Client: My target is a bacterial polymer-forming cytoskeletal protein: MQPSIGPESQKFSLFGKGSKIKGTFYLKGVTRLSSIVEGEIIMEDDEDLSIEREGEVKGLIKCFNLNIYGKLEGEIEARGKVTIYPSATFLGKINAQSISIHPGAQINMEGHTLL

My starting nanobody is: DVQLVESGGGLVQAGGSLRVSCAASGRTSSIFAVGWFRQAPGKEREFVAAIIWNGGILYYADSVKGRFTISRDSAKNTVYLQMNSLKPEDTAVYYCAAVLKGRLVRLGLLKDYNYWGQGTQVTVSS

Here is the predicted structure of the unmutated complex.
């Protein structure tokens, strides 16, 4: 994992790839997760949250925009757009302003747009 | 325990429009998604469009994008496929299919759908 050097590297992963963590996390700034998180992830600003291919989340996500490349089981409360990419798996519920599902994604969900 | 019945197929001239319907009955509260597939003579059944039962999220095959529209009337438990700008290559038997809540599926993959209708013939003349 190449950590924080230069403007693009000012982003961070919560923990090293493959790490398992449990709890409630209050985050600011553009965030990319490559770890396994069980619990709640709460973005306190309108920056993008991405669950990378190696990332897994079980629980609740509250955010603005969410990009899913990895695995997510649970509930999403997004004030913006949720995008589910081809490598992703998602099981659960989404509340978002808009939801985009790319071909190849493995899903089973109940989705509600706020508009 | 979910039954699907297609209707609305027929003969239409190229450039014309047709709407086919898929009425769902039985345990419709268990449905995750409904998809439309089609099978032309001598070809394999292929994905056309899908709609997530709750939330109305839509998904289209590239070959029909911009021409076909999938929608749902929740009061009637019916899914529609509005087909505009029809071409002779759209000639096929159109099938609706459903997948239930609970398991991960790929909406474009016919093998992931549990329940199928009998099909309705759409013929587009040149």
């Amino acid at each position: 994992m190449q950590p924080s050097i230069g403007p693009e590297s000012q982003k961070f992963s919560l923990f090293g790839k493959g790490s398992k963590i449990k709890g409630t996390f209050y985050l600011k700034g553009v965030t990319r997760l490559s770890s396994i998180v069980e619990g709640e992830i709460i973005m306190e600003d309108d920056e993008d949250l991405s669950i990378e291919r190696e990332g897994e989340v079980k629980g609740l996500i509250k955010c603005f925009n969410l990009n899913i490349y990895g695995k997510l089981e649970g509930e999403i409360e997004a004030r913006g757009k949720v995008t589910i990419y081809p490598s992703a798996t998602f099981l659960g519920k989404i509340n978002a302003q808009s939801i985009s599902i790319h071909p190849g994604a493995q899903i089973n969900m109940e989705g509600h747009t706020l508009l | 325990d979910v039954q699907l019945v297609e209707s609305g197929g027929g003969l239409v001239q190229a450039g014309g429009s047709l709407r086919v319907s898929c009425a769902a009955s039985g345990r419709t509260s268990s449905i995750f998604a409904v998809g439309w597939f089609r099978q032309a003579p001598g070809k394999e059944r292929e994905f056309v469009a899908a709609i997530i039962w709750n939330g109305g999220i839509l998904y289209y095959a590239d070959s029909v994008k911009g021409r076909f529209t999938i929608s749902r009337d929740s009061a009637k438990n019916t899914v529609y496929l509005q087909m505009n700008s029809l071409k002779p290559e759209d000639t096929a038997v159109y099938y609706c299919a459903a997948v239930l809540k609970g398991r991960l599926v790929r909406l474009g993959l016919l093998k992931d759908y549990n329940y199928w209708g009998q099909g309705t013939q759409v013929t587009v003349s040149s």

Where does it sit?

Consultant: On the target's strand residues T89 to L91, I99, I101 and Q106 to T113, and the loop from H102 to A105. The binder's CDR3 runs along target Q106 to N108, CDR2 reaches toward M109 and G111, and CDR1 contributes F32. Numbering is sequential along each chain, with no antibody scheme. Every structure and outcome here is computed, and nothing is measured.

Client: Binder F32 rests against target I107, N108 and M109, while the backbones of binder L100 and R103 hydrogen-bond to N108. How would binding shift with F32I+L100Y+R103Q?

Consultant: It would probably not shift, so the starting design remains the running best. I32 reaches only N108, Y100 has no lasting contact, and Q103 keeps the backbone bond. Binder G102 loses its bond to N108, while V105 gains packing against target I107. The changes may offset one another, but their effects can't be separated.

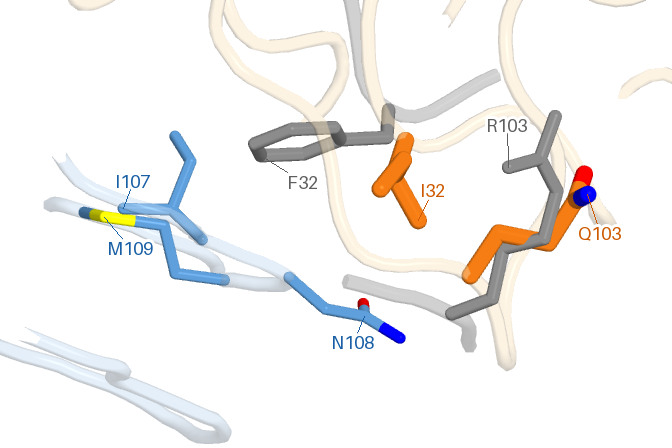
F32I and R103Q beside target I107, N108 and M109, with old side chains gray, new ones orange and target residues blue. Only one of the repeated predictions is pictured each time, with dashes for its possible hydrogen bonds; the text follows the consensus of the predictions, so the two can differ.

Client: In CDR3, binder L107 leans on target I107. Real talk, is L107K bad news for binding?

Consultant: Yes, predicted binding suffers, and the variant finds no reliable placement. A charged lysine is probably a poor substitute for leucine against a nonpolar side chain.

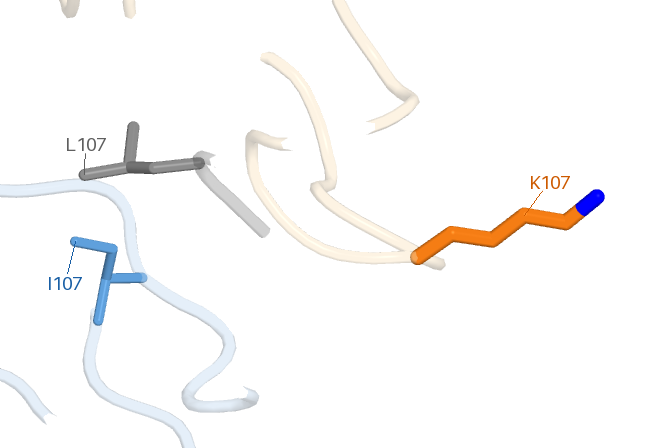
L107K laid onto the earlier design's pose, with target I107.

Client: Binder I52, in CDR2, sits against target M109. Say whether I52W raises binding.

Consultant: It doesn't; it lowers predicted binding, and the docking becomes uncertain. Tryptophan is hydrophobic too, so the likely trouble is fitting a large, rigid ring into isoleucine's space.

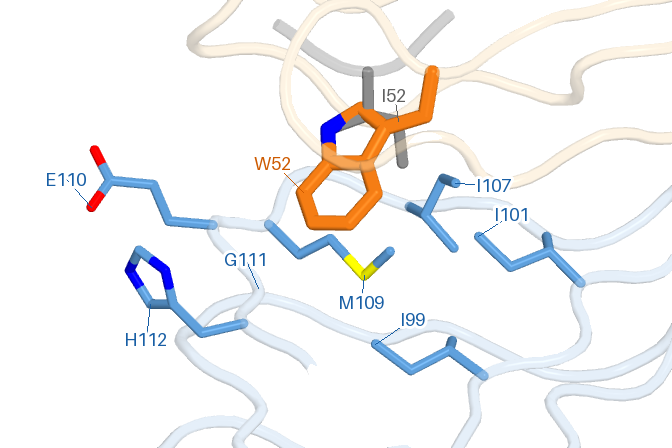
I52W with target I99, I101, I107 and M109 to H112.

Client: Binder L104, in CDR3, nestles against target T89, Q106 and I107. Is L104N something I'd regret ordering?

Consultant: Probably; predicted binding gets worse, with no dependable model of the complex. Leucine bridges two target strands here, and a polar amide of similar size presumably can't replace that nonpolar packing.

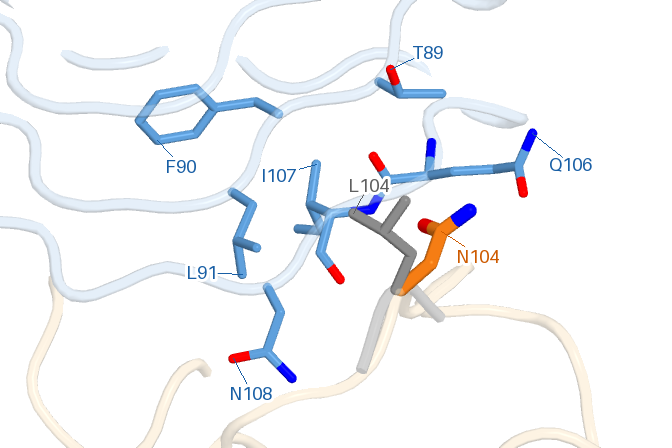
L104N laid onto the earlier design's pose, with target T89 to L91 and Q106 to N108.

Client: Binder R103 bonds through its backbone to target N108, V105 pairs backbones with target I107, and L107 leans on that same isoleucine. Is R103E+V105E+L107K predicted to be the better binder?

Consultant: No, predicted worse, and its placement is unresolved. L107K is unfavorable alone and could account for this, so we learn little about either glutamate.

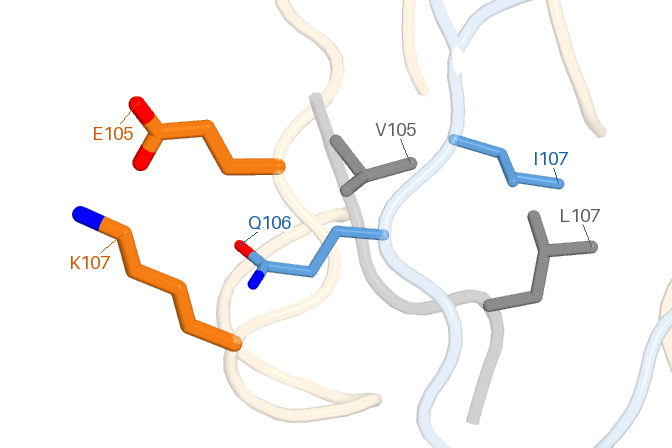
V105E and L107K laid onto the earlier design's pose, with target Q106 and I107.

Client: Binder N54, in CDR2, only grazes target E110 and G111. Relative to the running best, would N54D be expected to raise or lower binding?

Consultant: Neither; it would likely leave binding unchanged, though the variant's position on the target is uncertain. Swapping the amide for an acid of the same size shows no clear benefit, and N54 stays.

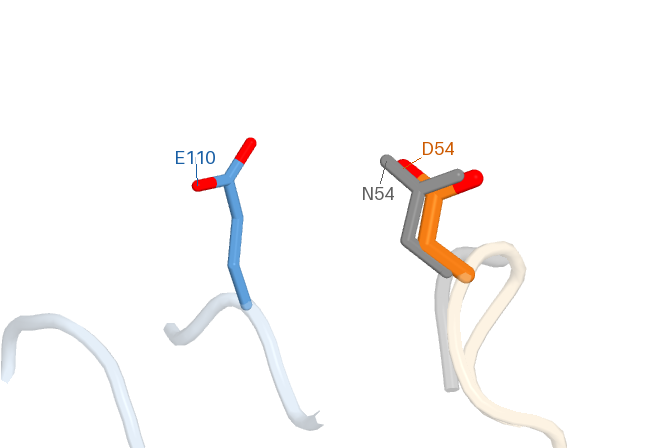
N54D beside target E110.

Client: Binder R106, in CDR3, lies against target Q106. What would R106P do to binding?

Consultant: It would likely weaken, and no convincing pose emerges. Proline removes the long side chain and restricts the backbone right beside binder V105, so it may disturb that residue's pairing with the target strand.

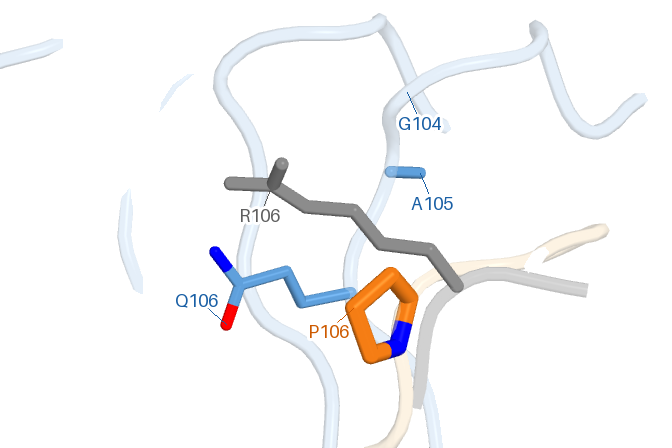
R106P with target G104, A105 and Q106.

Client: Binder L58, in CDR2, has no consistent contact with the target. Is L58E bad news?

Consultant: No, good news: predicted binding rises, and this variant becomes the running best. E58 makes no lasting contact either, so the interface doesn't explain the gain. Glutamate may simply suit this position on the nanobody better.

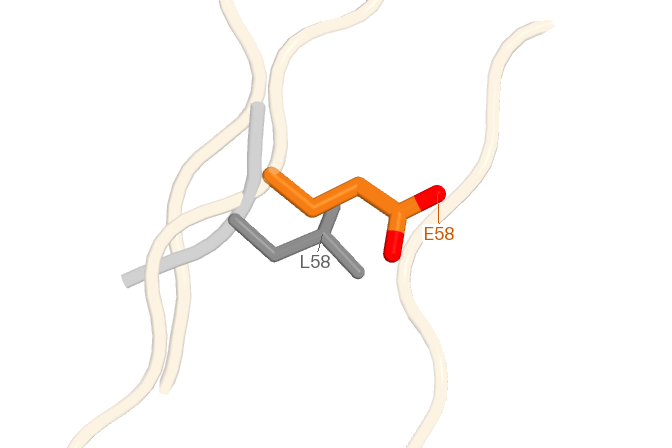
L58E, with no target residue close enough to be drawn.

Client: With E58 in place, binder N54 touches target E110 and pairs backbones with G111. Tell me whether N54E raises binding.

Consultant: It does in the prediction, and it joins the running best. E54 keeps both interactions, despite bringing a negative charge near target E110. Since aspartate gave no gain, charge alone is an unlikely cause. The longer side chain might pack while turning its charge away, but the unchanged contacts leave that open.

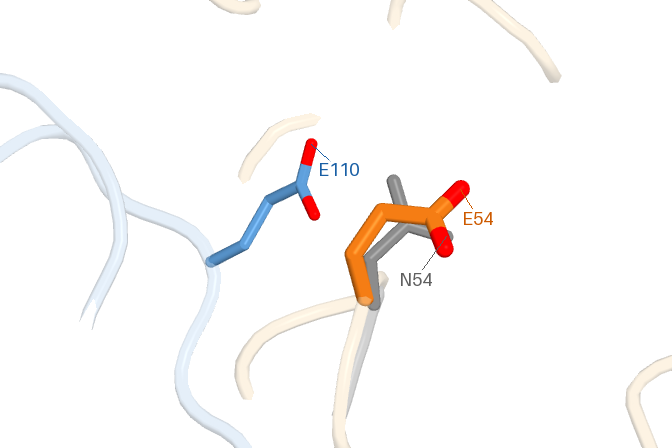
N54E beside target E110.

Client: Binder A33, in CDR1, makes no steady contact with the target. Would I regret ordering A33V?

Consultant: No, it improves predicted binding and is carried forward. V33 doesn't engage the target itself, but binder L107 now reaches target I101 as well as I107. The extra bulk may support the binding loops from within the nanobody.

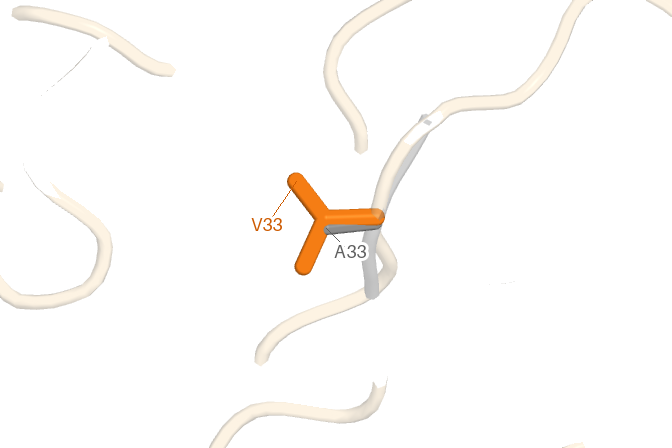
A33V, with no target residue near enough to be drawn.

Client: Binder K101, in CDR3, just brushes target N108 and E110. Is the K101D variant predicted to bind better?

Consultant: No, predicted far worse, with no trustworthy placement. The substitution turns a positive charge negative near target E110, probably replacing attraction with repulsion. Charges can matter even where there is little direct contact.

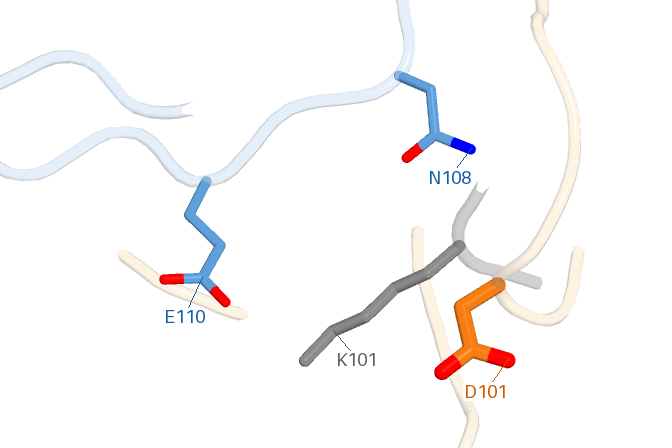
K101D with target N108 and E110.

Client: Binder I52 rests on target M109, E54 lies against the like-charged E110 and bonds to G111's backbone, and binder L110 has no regular contact. Would I52F+E54D+L110E be expected to raise or lower binding?

Consultant: Lower it sharply, most likely, and the pose is unsettled. An aromatic ring at 52 may crowd the site, as suspected for tryptophan, and D54 gives up the favored glutamate. No single substitution can be assigned the loss.

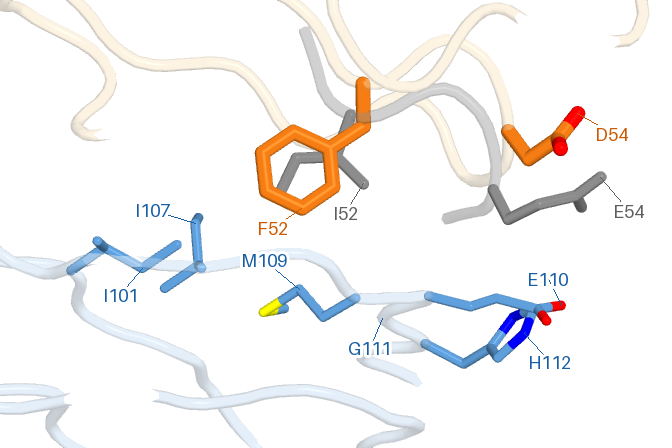
I52F and E54D with target I101, I107 and M109 to H112.

Client: Binder L107 now lies across target I101 and I107. How would binding respond to L107S?

Consultant: It would likely weaken a great deal, and the variant doesn't dock convincingly. Serine is small and polar, so it probably leaves both isoleucines poorly covered. As with lysine, leucine's nonpolar fit is missing.

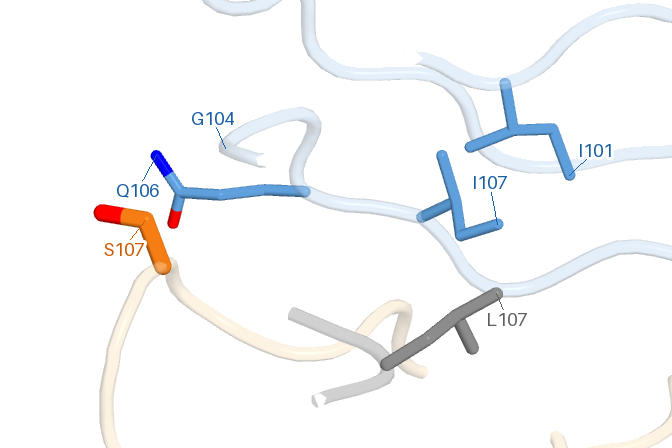
L107S laid onto the earlier design's pose, with target I101, G104, Q106 and I107.

Client: Binder I57, in CDR2, presses against target I99 and G111. Real talk, is I57P bad news?

Consultant: Yes, predicted binding suffers badly. P57 still meets G111 but loses I99. Proline probably lacks the reach to cover that hydrophobic side chain, and it may also distort CDR2.

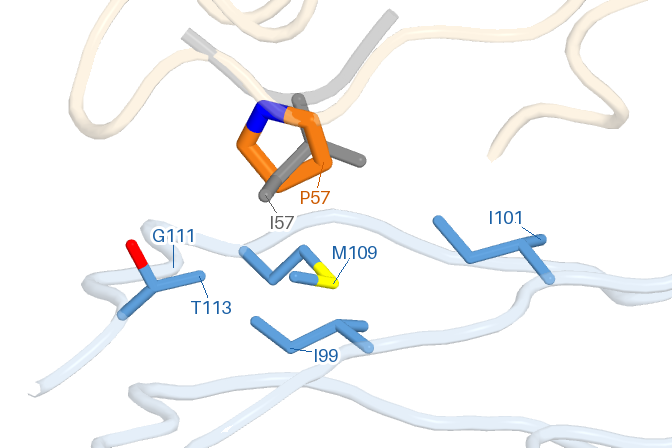
I57P with target I99, I101, M109, G111 and T113.

Client: Back to binder L107, against target I101 and I107. Say whether L107Y raises binding.

Consultant: It doesn't; predicted binding falls steeply. Y107 keeps target I101 but loses I107, and binder Y59 shifts from target P103 to I101. Taken with lysine and serine, this suggests the spot needs leucine's shape as well as its nonpolar character.

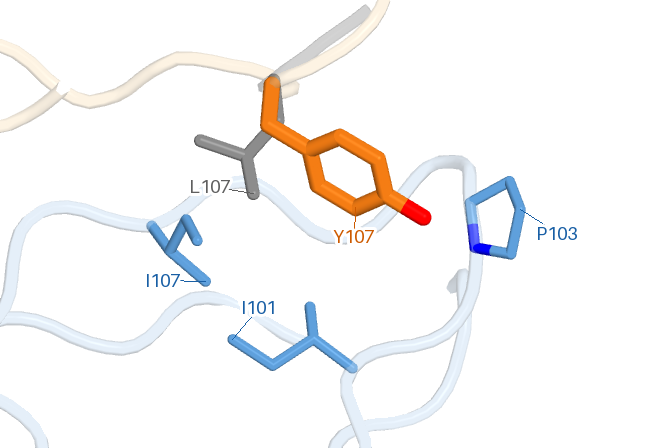
L107Y with target I101, P103 and I107.

Client: In CDR3, binder V99 skims target N108, while L110 and N114 have no persistent contact. Is V99A+L110E+N114D an order I'd regret?

Consultant: No, predicted binding improves, and all three enter the running best. None of the new residues holds a contact with the target. Binder Y59 gains target I101, and R106 loses a contact with target G104. CDR3 may settle differently, but the contacts don't show which substitution helps.

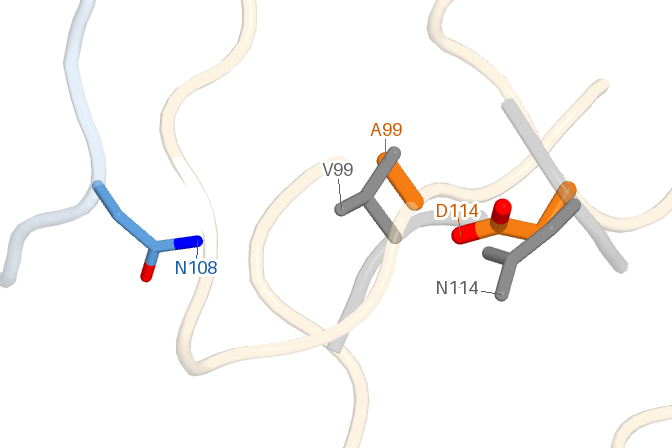
V99A and N114D with target N108.

Client: Binder I57 still meets target I99 and G111. Is I57K predicted to make the better binder?

Consultant: No, predicted much worse, and its placement is unreliable. Lysine has the length that proline lacks, but brings a charge to target I99. Both results suggest a need for a nonpolar side chain with enough reach.

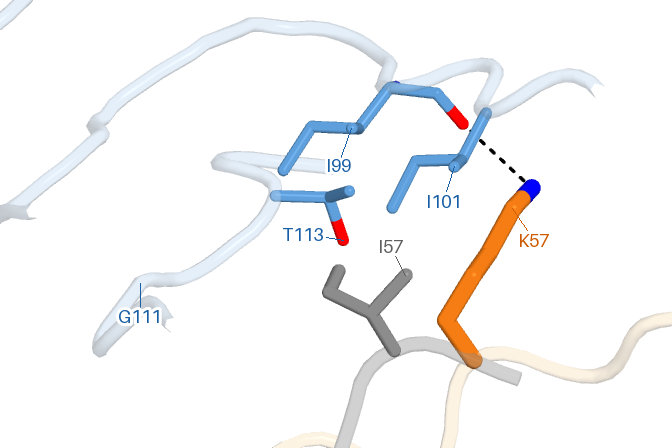
I57K with target I99, I101, G111 and T113.

Client: Binder K101 now only brushes target N108. Relative to the running best, would K101R be expected to raise or lower binding?

Consultant: Neither; binding would likely stay about the same, so K101 remains. R101 lightly touches target N108 and E110. Set against aspartate, this suggests that the positive charge matters more than which residue carries it.

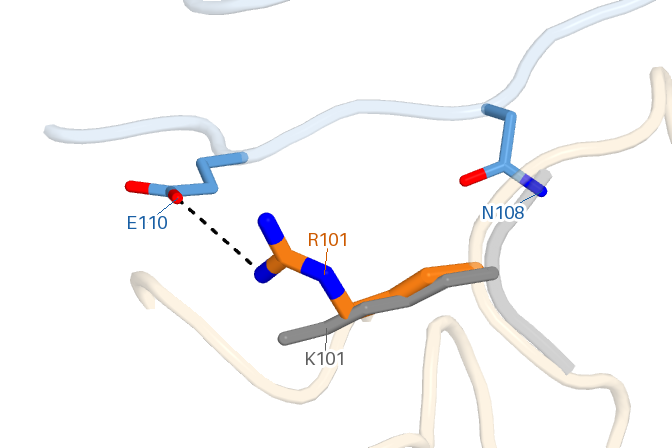
K101R with target N108 and E110.

Client: Which design comes out best overall?

Consultant: The one carrying A33V+N54E+L58E+V99A+L110E+N114D: DVQLVESGGGLVQAGGSLRVSCAASGRTSSIFVVGWFRQAPGKEREFVAAIIWEGGIEYYADSVKGRFTISRDSAKNTVYLQMNSLKPEDTAVYYCAAALKGRLVRLGLEKDYDYWGQGTQVTVSS

It is predicted to bind far better than the starting design, with a confidently modelled interface. Of its substituted residues, only E54 is in steady contact with the target.

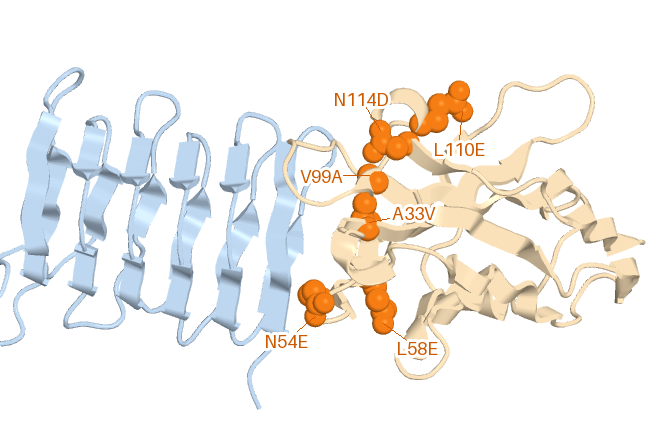
The whole final complex, with the target pale blue, the binder pale orange and side chains that differ from the start as orange spheres.

Client: So what does this target want from a binder?

Consultant: The predictions favor backbone hydrogen bonds along its strand, flanked by well-fitted nonpolar side chains. Binder V105 pairs with target I107 and E54 with G111, while the backbones of L100, G102 and R103 bond to target N108.

For packing, they favor medium-sized aliphatic residues: binder I52 on target M109, I57 on I99, L104 among T89, L91, Q106 and I107, and L107 across I101 and I107. Binder F32 covers target I107 to M109, though a variant with isoleucine there is comparable. Binder Y59 meets target I101, and R106 meets Q106.

Near target E110, they favor lysine or arginine at binder 101 and glutamate at 54. Away from direct contact, they favor binder V33, E58 and the combination of A99, E110 and D114.

On the binder, they argue against aromatic rings at 52 or 107, polar or charged replacements at 57, 104 or 107, proline at 57 or 106, and aspartate at 101.